Researcher: This site asks a binder to cover exposed leucine, isoleucine and phenylalanine side chains while accommodating the lysines and polar groups around them. The target is an Arm DNA-binding domain-containing protein from Flavobacteriales, possibly just one domain of it, and the binder is a nanobody, numbered sequentially along its chain.

Target: MEIHKLNLLFIISRSRTNKQGLAPINCRLTYKEQRKQFATGLFIKPIHWQNSEQRAHPPNEENNFINTQVSLIQKALFTFYSSKIRNKI

Starting nanobody: QVQLVETGGGLVQPGGSLKLSCAASGSIFSNSFVGWYRQAPGKQRELVATMFLAGGVFSEDSVKGRFTISRDNAKNTVYLQMNSLKPEDTAVYYCNALTASGGGRDYWGQGTQVTVSS

Here is the predicted structure of the unmutated complex.
Amino acid sequence: MEIHKLNLLFIISRSRTNKQGLAPINCRLTYKEQRKQFATGLFIKPIHWQNSEQRAHPPNEENNFINTQVSLIQKALFTFYSSKIRNKI
Amino acid sequence: QVQLVETGGGLVQPGGSLKLSCAASGSIFSNSFVGWYRQAPGKQRELVATMFLAGGVFSEDSVKGRFTISRDNAKNTVYLQMNSLKPEDTAVYYCNALTASGGGRDYWGQGTQVTVSS
């Protein structure tokens, strides 16, 4: 069962692209109408980020790593907010 | 089997500082999200701070600016520096590692007591 009250949006800061052509990925967390934004520590070539799909493309070693980390961040935060809202079965 | 052991807890006066350590029995932290949680009597366990594998940090609002999570992968150790401690910080503090491989396996320590009181 999905917890629809927690929303995560991964955001590319294109204006902060570094000398290697990599932009930082931030995450915007919305919970109970409160918004927080934090740095994930991940960096990506902006052309590789599919904003509508919320993932990196095309498949390659670097992009697969980014997608795995994004998924783990989601898992960790959903687990935390799941235990704050309801008991685990 | 990897074991996590917390140390550094104790009794401290309000305004004081403590540094918690979490040692792993194996080389686990270099491939893990690491975190500190706490549980006060009669309350649910809550996230204090977590550090993602790429170095990003998420912290609970009540501890931002006062608590700092860090890791030393060469020593297989994660730290929580706690400054400006308040009685509300009194809890058992737990170390956690969520591995990046194998579908995200959780490891938990047994906890260390932190008591902030006059």
């Amino acid at each position: 069962m999905e917890i629809h009250k927690l929303n995560l949006l991964f955001i590319i800061s294109r204006s902060r692209t570094n000398k290697q052509g990599l932009a930082p990925i931030n995450c915007r967390l919305t919970y109970k109408e409160q918004r927080k934004q934090f740095a994930t520590g991940l960096f990506i070539k902006p052309i590789h980020w599919q904003n509508s799909e919320q993932r990196a493309h095309p498949p390659n070693e670097e992009n697969n790593f980014i997608n795995t980390q994004v998924s783990l961040i989601q898992k960790a935060l959903f687990t935390f907010y799941s235990s704050k809202i309801r008991n685990k079965i | 089997q990897v074991q996590l052991v917390e140390t550094g807890g104790g009794l401290v006066q309000p305004g004081g500082s403590l540094k918690l350590s979490c040692a792993a029995s194996g080389s686990i932290f270099s491939n893990s999200f690491v975190g500190w949680y706490r549980q006060a009597p009669g309350k649910q366990r809550e996230l204090v701070a977590t550090m993602f594998l790429a170095g990003g940090v998420f912290s609970e609002d009540s501890v931002k600016g006062r608590f700092t999570i860090s890791r030393d992968n060469a020593k297989n150790t994660v730290y929580l520096q706690m400054n400006s401690l308040k009685p509300e910080d009194t809890a058992v503090y737990y170390c956690n590692a969520l591995t990046a491989s194998g579908g995200g396996r959780d490891y938990w320590g047994q906890g260390t007591q932190v008591t902030v009181s006059s």

How do they meet?

Modeller: Every structure and outcome here is a computed prediction, with no laboratory measurement behind it. The nanobody's CDR1 and CDR3 loops face a target helix carrying Leu72, Ile73, Lys75 and Ala76, and its framework residues Tyr37 and Leu47 cover target Phe80. CDR2 lies along the target's Phe38 strand and the loop that follows.

Researcher: Would the Phe52→Tyr variant outcompete the starting design?

Modeller: No, it is predicted to lose. In CDR2, Phe52 rests against target Phe38 and Ile73, whereas the tyrosine variant has no reliable placement. The added hydroxyl may be hard to accommodate among those nonpolar groups. The starting design remains the running best.

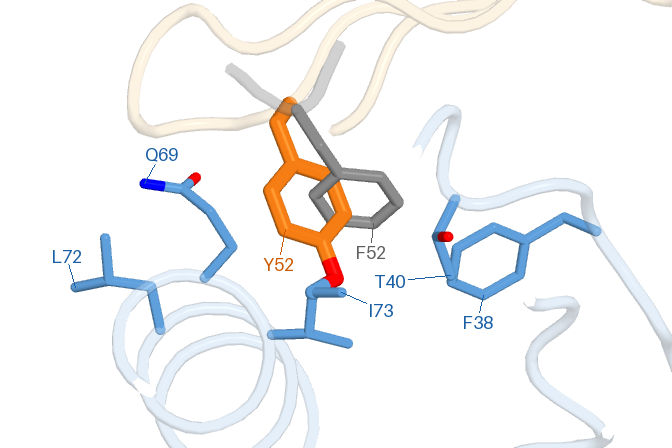
Phe52→Tyr near target Phe38 and Ile73, with the old side chain gray, the new one orange and target residues blue. Dashes in these pictures mark polar contacts in a single prediction; only those that persist from model to model count as bonds in the text.

Researcher: Does Phe33→Tyr/Ala54→Tyr impair binding?

Modeller: Yes, predicted binding is impaired. Phe33 in CDR1 covers target Leu72, Ile73 and Ala76, while Ala54 in CDR2 fits against target Gly41 and Leu42. With both enlarged, the complex becomes uncertain. Crowding is plausible at either place, and neither mutation is kept.

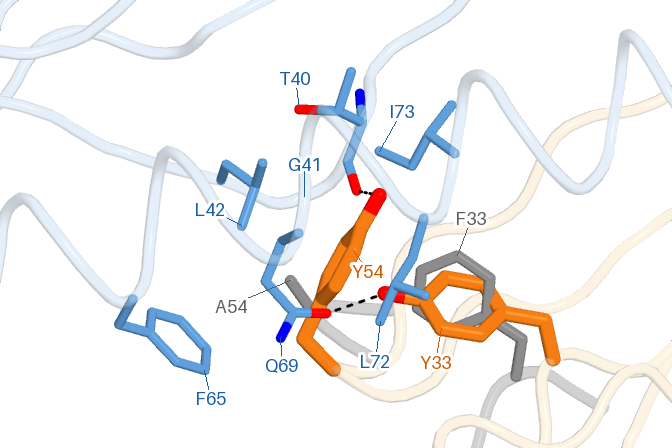
Phe33→Tyr/Ala54→Tyr with target Gly41, Leu42, Leu72 and Ile73.

Researcher: In the model, does Leu98→Lys tighten or loosen the complex?

Modeller: Neither; it is about unchanged. Leu98 in CDR3 touches target Ala76, and lysine finds no consistent partner. That leucine contact seems to contribute little in this design, and the running best stands.

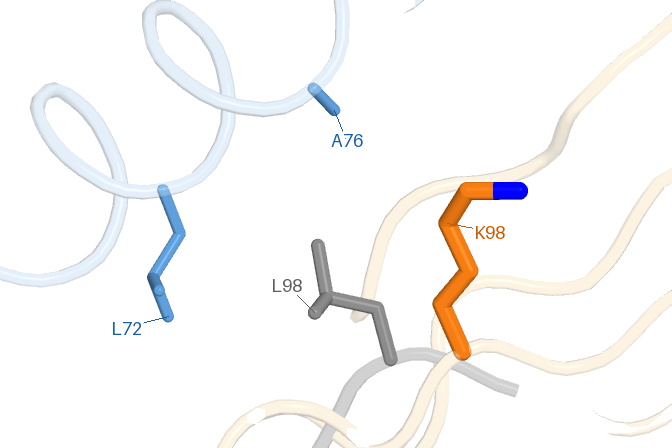
Leu98→Lys with target Leu72 and Ala76.

Researcher: Summarise the binding consequence of Ala100→Gly/Gly104→Tyr.

Modeller: Reduced binding is predicted, so the pair is dropped. These CDR3 residues originally graze target Leu72 and Lys75, respectively, and the variant cannot be docked with confidence. Moving a glycine could alter how the loop bends, but the two effects cannot be separated.

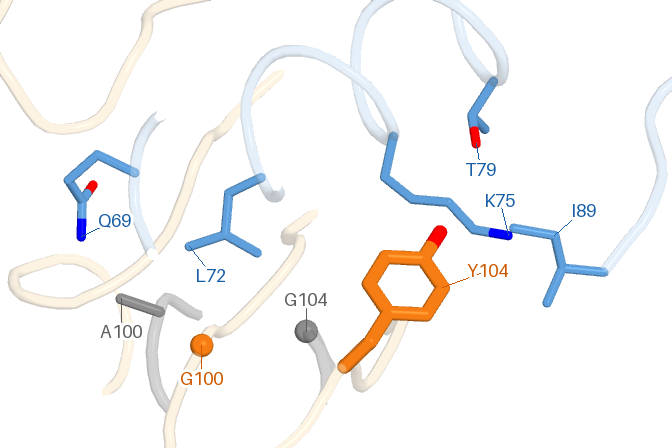
Ala100→Gly/Gly104→Tyr with target Gln69, Leu72, Lys75 and Thr79.

Researcher: Is binding diminished in the Gly103→Glu variant?

Modeller: No, predicted binding is about the same. The backbone of Gly103 in CDR3 hydrogen-bonds to target Lys75. Glutamate loses that bond and forms no lasting salt bridge, which suggests the bond is dispensable. Glycine stays.

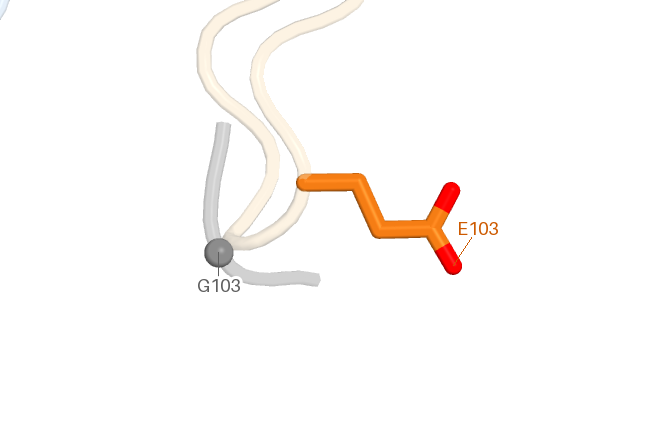
Gly103→Glu, with no target residue near enough to be drawn.

Researcher: Would Phe33→Asn outcompete the running best?

Modeller: Yes, by a large predicted margin, and it becomes the running best. The ring's contacts with target Leu72, Ile73 and Ala76 give way to light touches on Gln69, Leu72 and Ile73, while binder Leu98 gains contact with target Lys75. A smaller residue may let neighbouring loops settle against the helix, so a ring facing a hydrophobic patch is not automatically an asset.

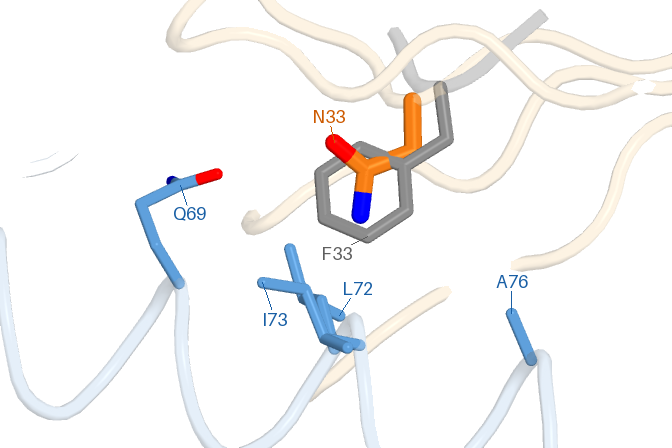
Phe33→Asn with target Gln69, Leu72, Ile73 and Ala76.

Researcher: Does Gly56→Ser/Ala100→Pro impair binding?

Modeller: Yes, severely in the prediction, and no dependable arrangement emerges. Gly56 in CDR2 makes a backbone-to-backbone hydrogen bond with target Thr40, and Ala100 brushes target Leu72. Both replacements restrict backbone shape, so either could be responsible. Both are discarded.

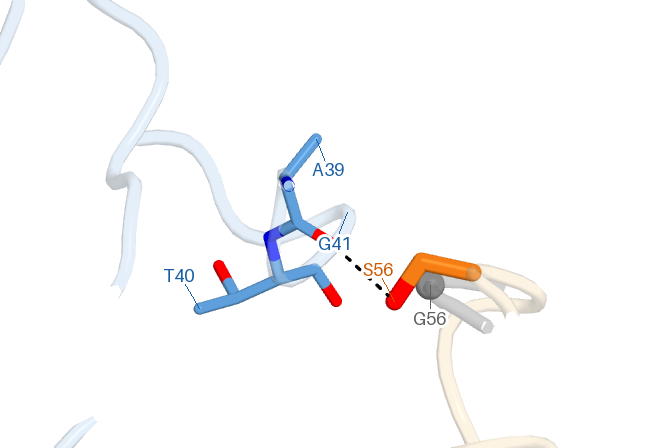
Gly56→Ser with target Ala39, Thr40 and Gly41.

Researcher: Does Gly56→Ala/Leu98→Ile tighten or loosen the modelled complex?

Modeller: It loosens it greatly, leaving the binder's position unresolved, and is not kept. Alanine adds a methyl where Gly56 bonds to target Thr40. Isoleucine branches closer to the backbone than Leu98, which lies against target Leu72, Lys75 and Ala76. Suspicion falls on replacing the glycine again, though neither variant isolates it.

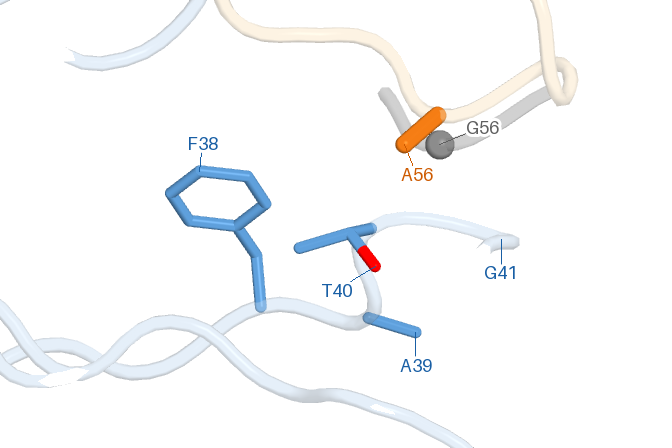
Gly56→Ala with target Phe38, Ala39, Thr40 and Gly41.

Researcher: What is the binding consequence of Phe58→Leu/Leu98→Met?

Modeller: Enhanced binding is predicted, making this the running best. In CDR2, Phe58 touches target Leu29, Lys36 and Phe38, while leucine retains only Phe38. Met98 keeps target Lys75 and Ala76 but eases away from Leu72. The shrinking contacts do not explain the gain, although a flexible methionine may fit the helix more comfortably.

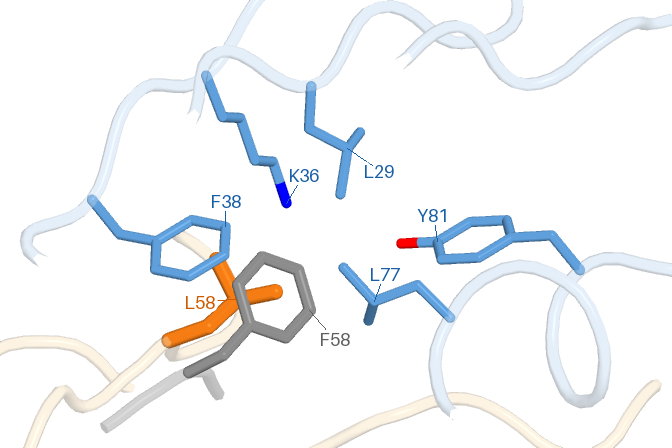
Phe58→Leu with target Leu29, Lys36 and Phe38.

Researcher: Is binding diminished in the Leu53→Thr/Gly104→Tyr variant?

Modeller: No, predicted binding is enhanced, and both mutations join the running best. In CDR2, Thr53 preserves leucine's contact with target Gln69 and adds a hydrogen bond, a natural match for an amide. Tyr104 lies across target Ser71, Leu72 and Lys75, where glycine offered almost nothing. Binder Met98 also reaches target Thr79, while Gly103 loses its bond to Lys75. Tyr104 featured in a losing pair earlier, so its companion mutation or the surrounding design evidently matters.

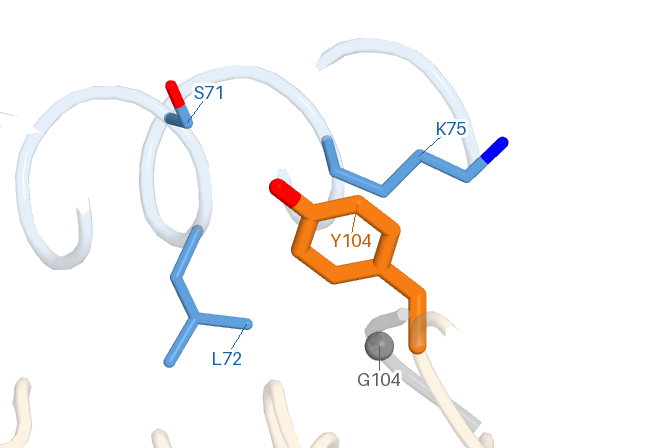
Gly104→Tyr with target Ser71, Leu72 and Lys75.

Researcher: Would Asn33→Ser/Gly55→Leu outcompete the running best?

Modeller: No, it is expected to lose, and is set aside. Serine touches target Leu72 as asparagine does, and CDR2 position 55 still only skims target Thr40. Binder Phe52 even gains target Leu77. The contacts leave this loss unexplained, though leucine may strain a loop shape that suits glycine.

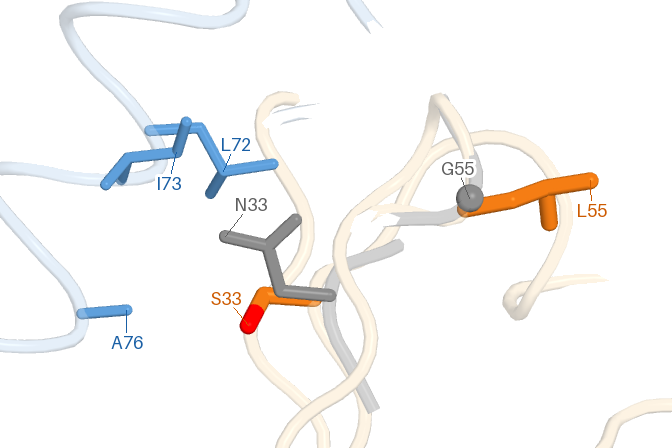
Asn33→Ser/Gly55→Leu with target Leu72, Ile73 and Ala76.

Researcher: Does Asn31→Ser/Asn33→Arg impair binding?

Modeller: Yes, predicted binding is heavily impaired, so both CDR1 asparagines stay. Position 31 remains at the fringe of target Leu72. Arg33 extends from Leu72 to target Ala76, and binder Phe52 again gains Leu77. A bulky, charged group over this nonpolar patch could cost more than the added contacts repay, although the serine may contribute.

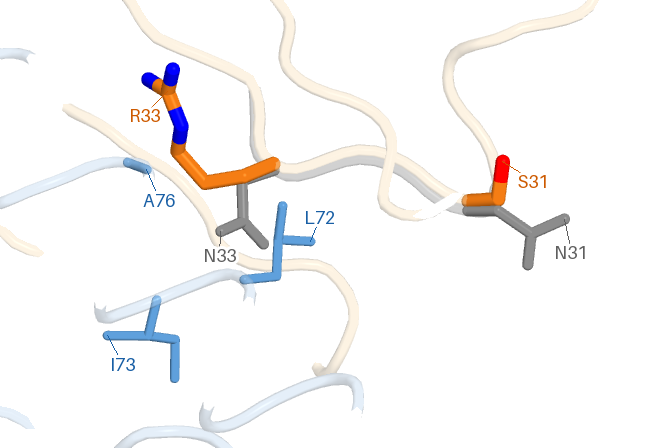
Asn31→Ser/Asn33→Arg with target Leu72, Ile73 and Ala76.

Researcher: In the model, does Thr53→Glu/Ser59→Asn tighten or loosen the complex?

Modeller: It loosens it, and the running best stands. Glutamate touches and hydrogen-bonds to target Gln69 just as threonine does, and CDR2 position 59 stays marginal to target Lys36. The contacts show no cause, but partly burying a carboxylate generally costs more than burying a hydroxyl.

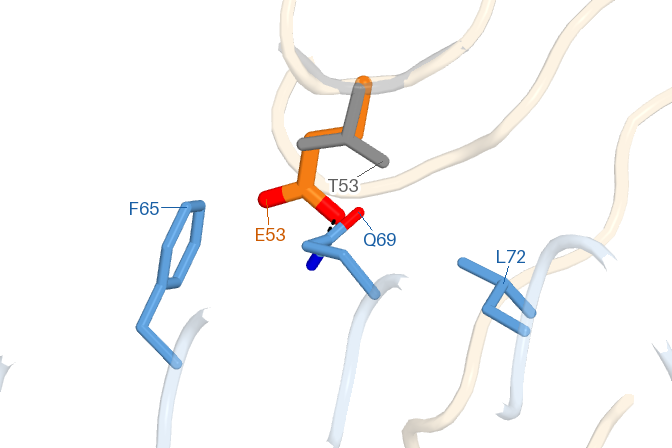
Thr53→Glu with target Phe65, Gln69 and Leu72.

Researcher: Summarise the binding consequence of Leu58→Tyr/Tyr104→Gly.

Modeller: Sharply reduced binding is predicted, and the pair is rejected. Tyr58 adds target Leu29 and Lys36 to the Phe38 contact and hydrogen-bonds to target Tyr81. In CDR3, Gly103 and Gly104 make backbone bonds to target Lys75, but the ring covering Ser71, Leu72 and Lys75 is gone, and Met98 loses target Thr79. The new hydrogen bonds apparently cannot offset the lost packing, or the ring at 58 is itself a burden.

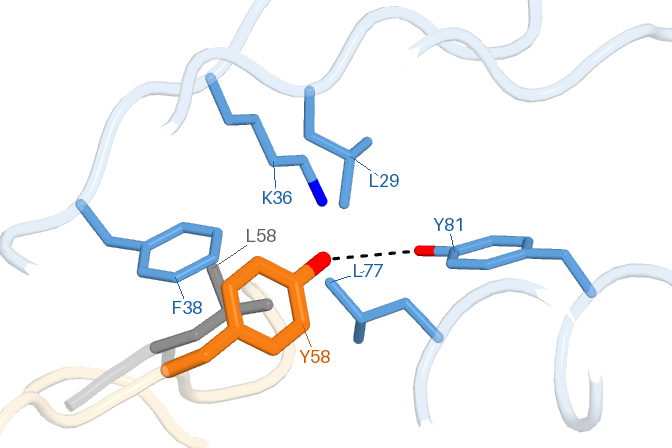
Leu58→Tyr with target Leu29, Lys36, Phe38 and Tyr81.

Researcher: Is binding diminished in the Leu58→Ala variant?

Modeller: Yes, predicted binding is diminished, so leucine stays. Alanine still touches target Phe38, while binder Phe52 gains target Thr40 and binder Trp108 gains target Phe80. A lone methyl probably fills the space beside Phe38 less well than leucine does.

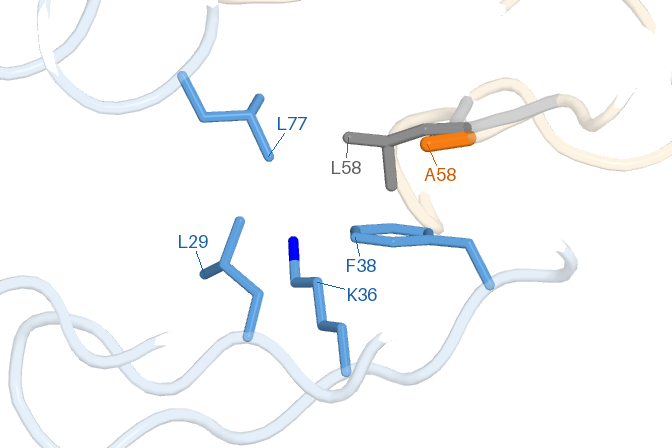
Leu58→Ala with target Leu29, Lys36, Phe38 and Leu77.

Researcher: Would Phe52→Val/Gly56→Trp outcompete the running best?

Modeller: No, it is predicted to lose badly, and is dropped. Val52 keeps target Ile73 but loses Phe38. Trp56 lies against target Phe38, Ile73 and Leu77, without glycine's backbone bond to Thr40. The binder shifts: Leu58 moves from target Phe38 to Ala76 and Phe80, Tyr37 leaves Phe80, and Ala54 leaves Leu42. Tyr104 gains a bond to the backbone of target Ser71, but relocating the aromatic ring seems to upset the whole CDR2 fit.

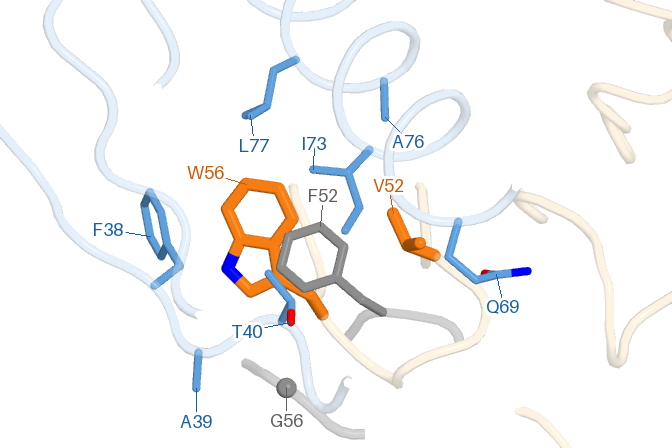
Phe52→Val/Gly56→Trp with target Phe38, Thr40, Ile73 and Leu77.

Researcher: Does Met98→Leu impair binding?

Modeller: Yes, greatly in the prediction, so methionine is retained. Both residues touch target Leu72, Lys75 and Ala76, but only methionine extends to Thr79. This single mutation shows that Met98 matters in the current design, probably because its long, unbranched, uncharged side chain can follow the helix surface.

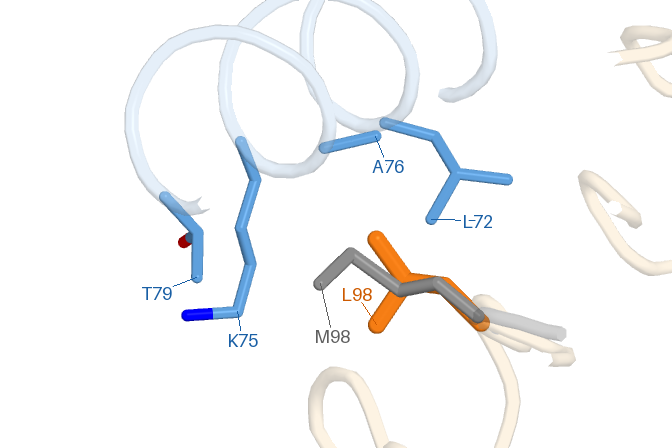
Met98→Leu with target Leu72, Lys75, Ala76 and Thr79.

Researcher: Does Leu58→Asn/Tyr104→Phe tighten or loosen the modelled complex?

Modeller: It loosens it, and neither mutation is kept. Asn58 retains target Phe38 and hydrogen-bonds to target Lys36, as does the backbone of binder Ser59, but binder Glu60 loses its salt bridge to that lysine. Phe104 covers the same helix residues as tyrosine, while Met98 loses target Thr79. Either lost contact could matter, so the tyrosine hydroxyl's value remains unclear.

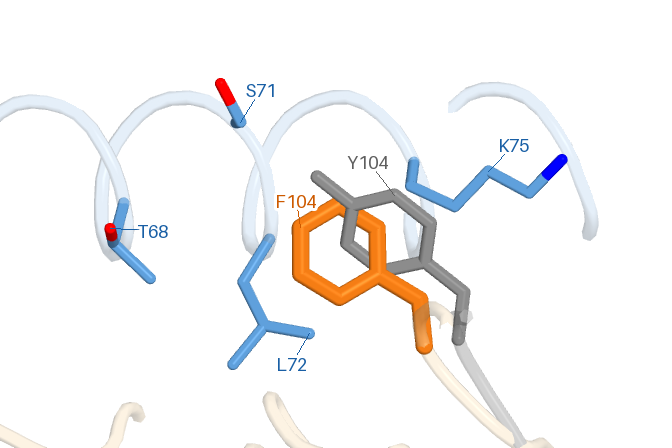
Tyr104→Phe with target Thr68, Ser71, Leu72 and Lys75.

Researcher: What is the binding consequence of Leu58→Met/Thr99→Trp?

Modeller: Reduced binding is predicted, and the running best is unchanged. Met58 adds target Leu29 to the Phe38 contact, while Trp99 in CDR3 only glances off target Leu72, as threonine does. The contacts offer no clear explanation, though the tryptophan adds bulk with little return.

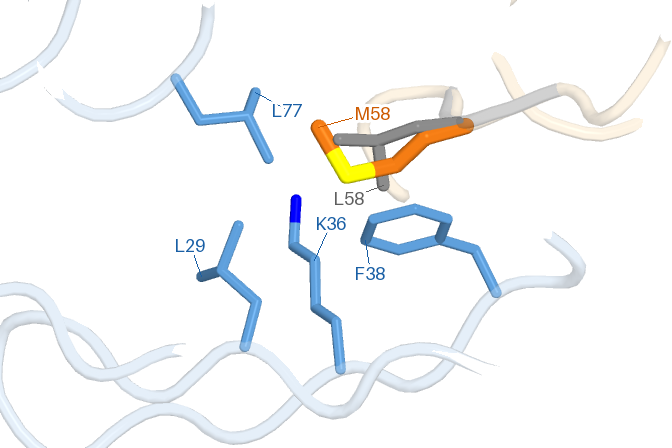
Leu58→Met with target Leu29, Lys36, Phe38 and Leu77.

Researcher: Which design comes out best overall?

Modeller: The one carrying Phe33→Asn/Leu53→Thr/Phe58→Leu/Leu98→Met/Gly104→Tyr. It has a confidently modelled interface and is predicted to bind far better than the start.

Final nanobody: QVQLVETGGGLVQPGGSLKLSCAASGSIFSNSNVGWYRQAPGKQRELVATMFTAGGVLSEDSVKGRFTISRDNAKNTVYLQMNSLKPEDTAVYYCNAMTASGGYRDYWGQGTQVTVSS

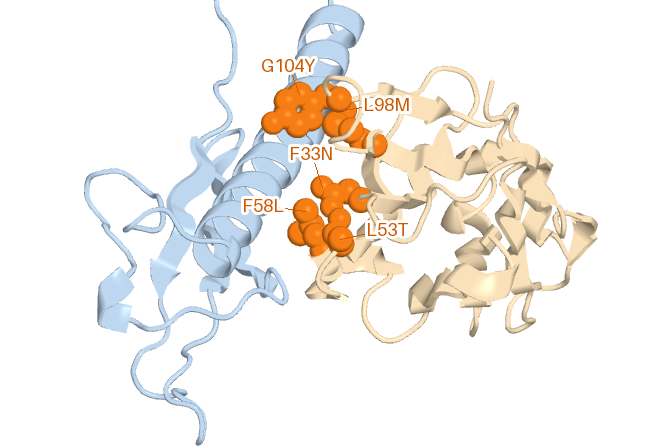
The whole final complex, with the target pale blue, the binder pale orange and side chains that differ from the start as orange spheres.

Researcher: What does this target want from a binder?

Modeller: Along the target helix from Gln69 to Thr79, the predictions favor compact, neutral Asn33 beside Leu72 and flexible Met98 reaching Thr79, the two choices best supported by single mutations. They also favor a small hydrogen-bonding residue at 53 and an aromatic ring at 104, though Thr53 and Tyr104 earn their place together.

On the strand and loop, they favor Phe52 against target Phe38 and Ile73, a medium-sized aliphatic Leu58 beside Phe38, and Gly56 bonding to Thr40, with small neighbours at 54 and 55. The framework completes the modelled interface: Tyr37 and Leu47 cover target Phe80, Glu60 pairs with Lys36, and Gln44 bonds to the backbone of Lys84 and touches Lys88.

The predictions argue against bulk at binder position 33, a hydroxyl on Phe52, trimming Leu58 to alanine and returning Met98 to leucine. Less directly, they discourage replacing Gly56. Extra contacts and hydrogen bonds often accompany weaker predicted binding here, so the preference is for side chains that fit their space while preserving the contacts around them.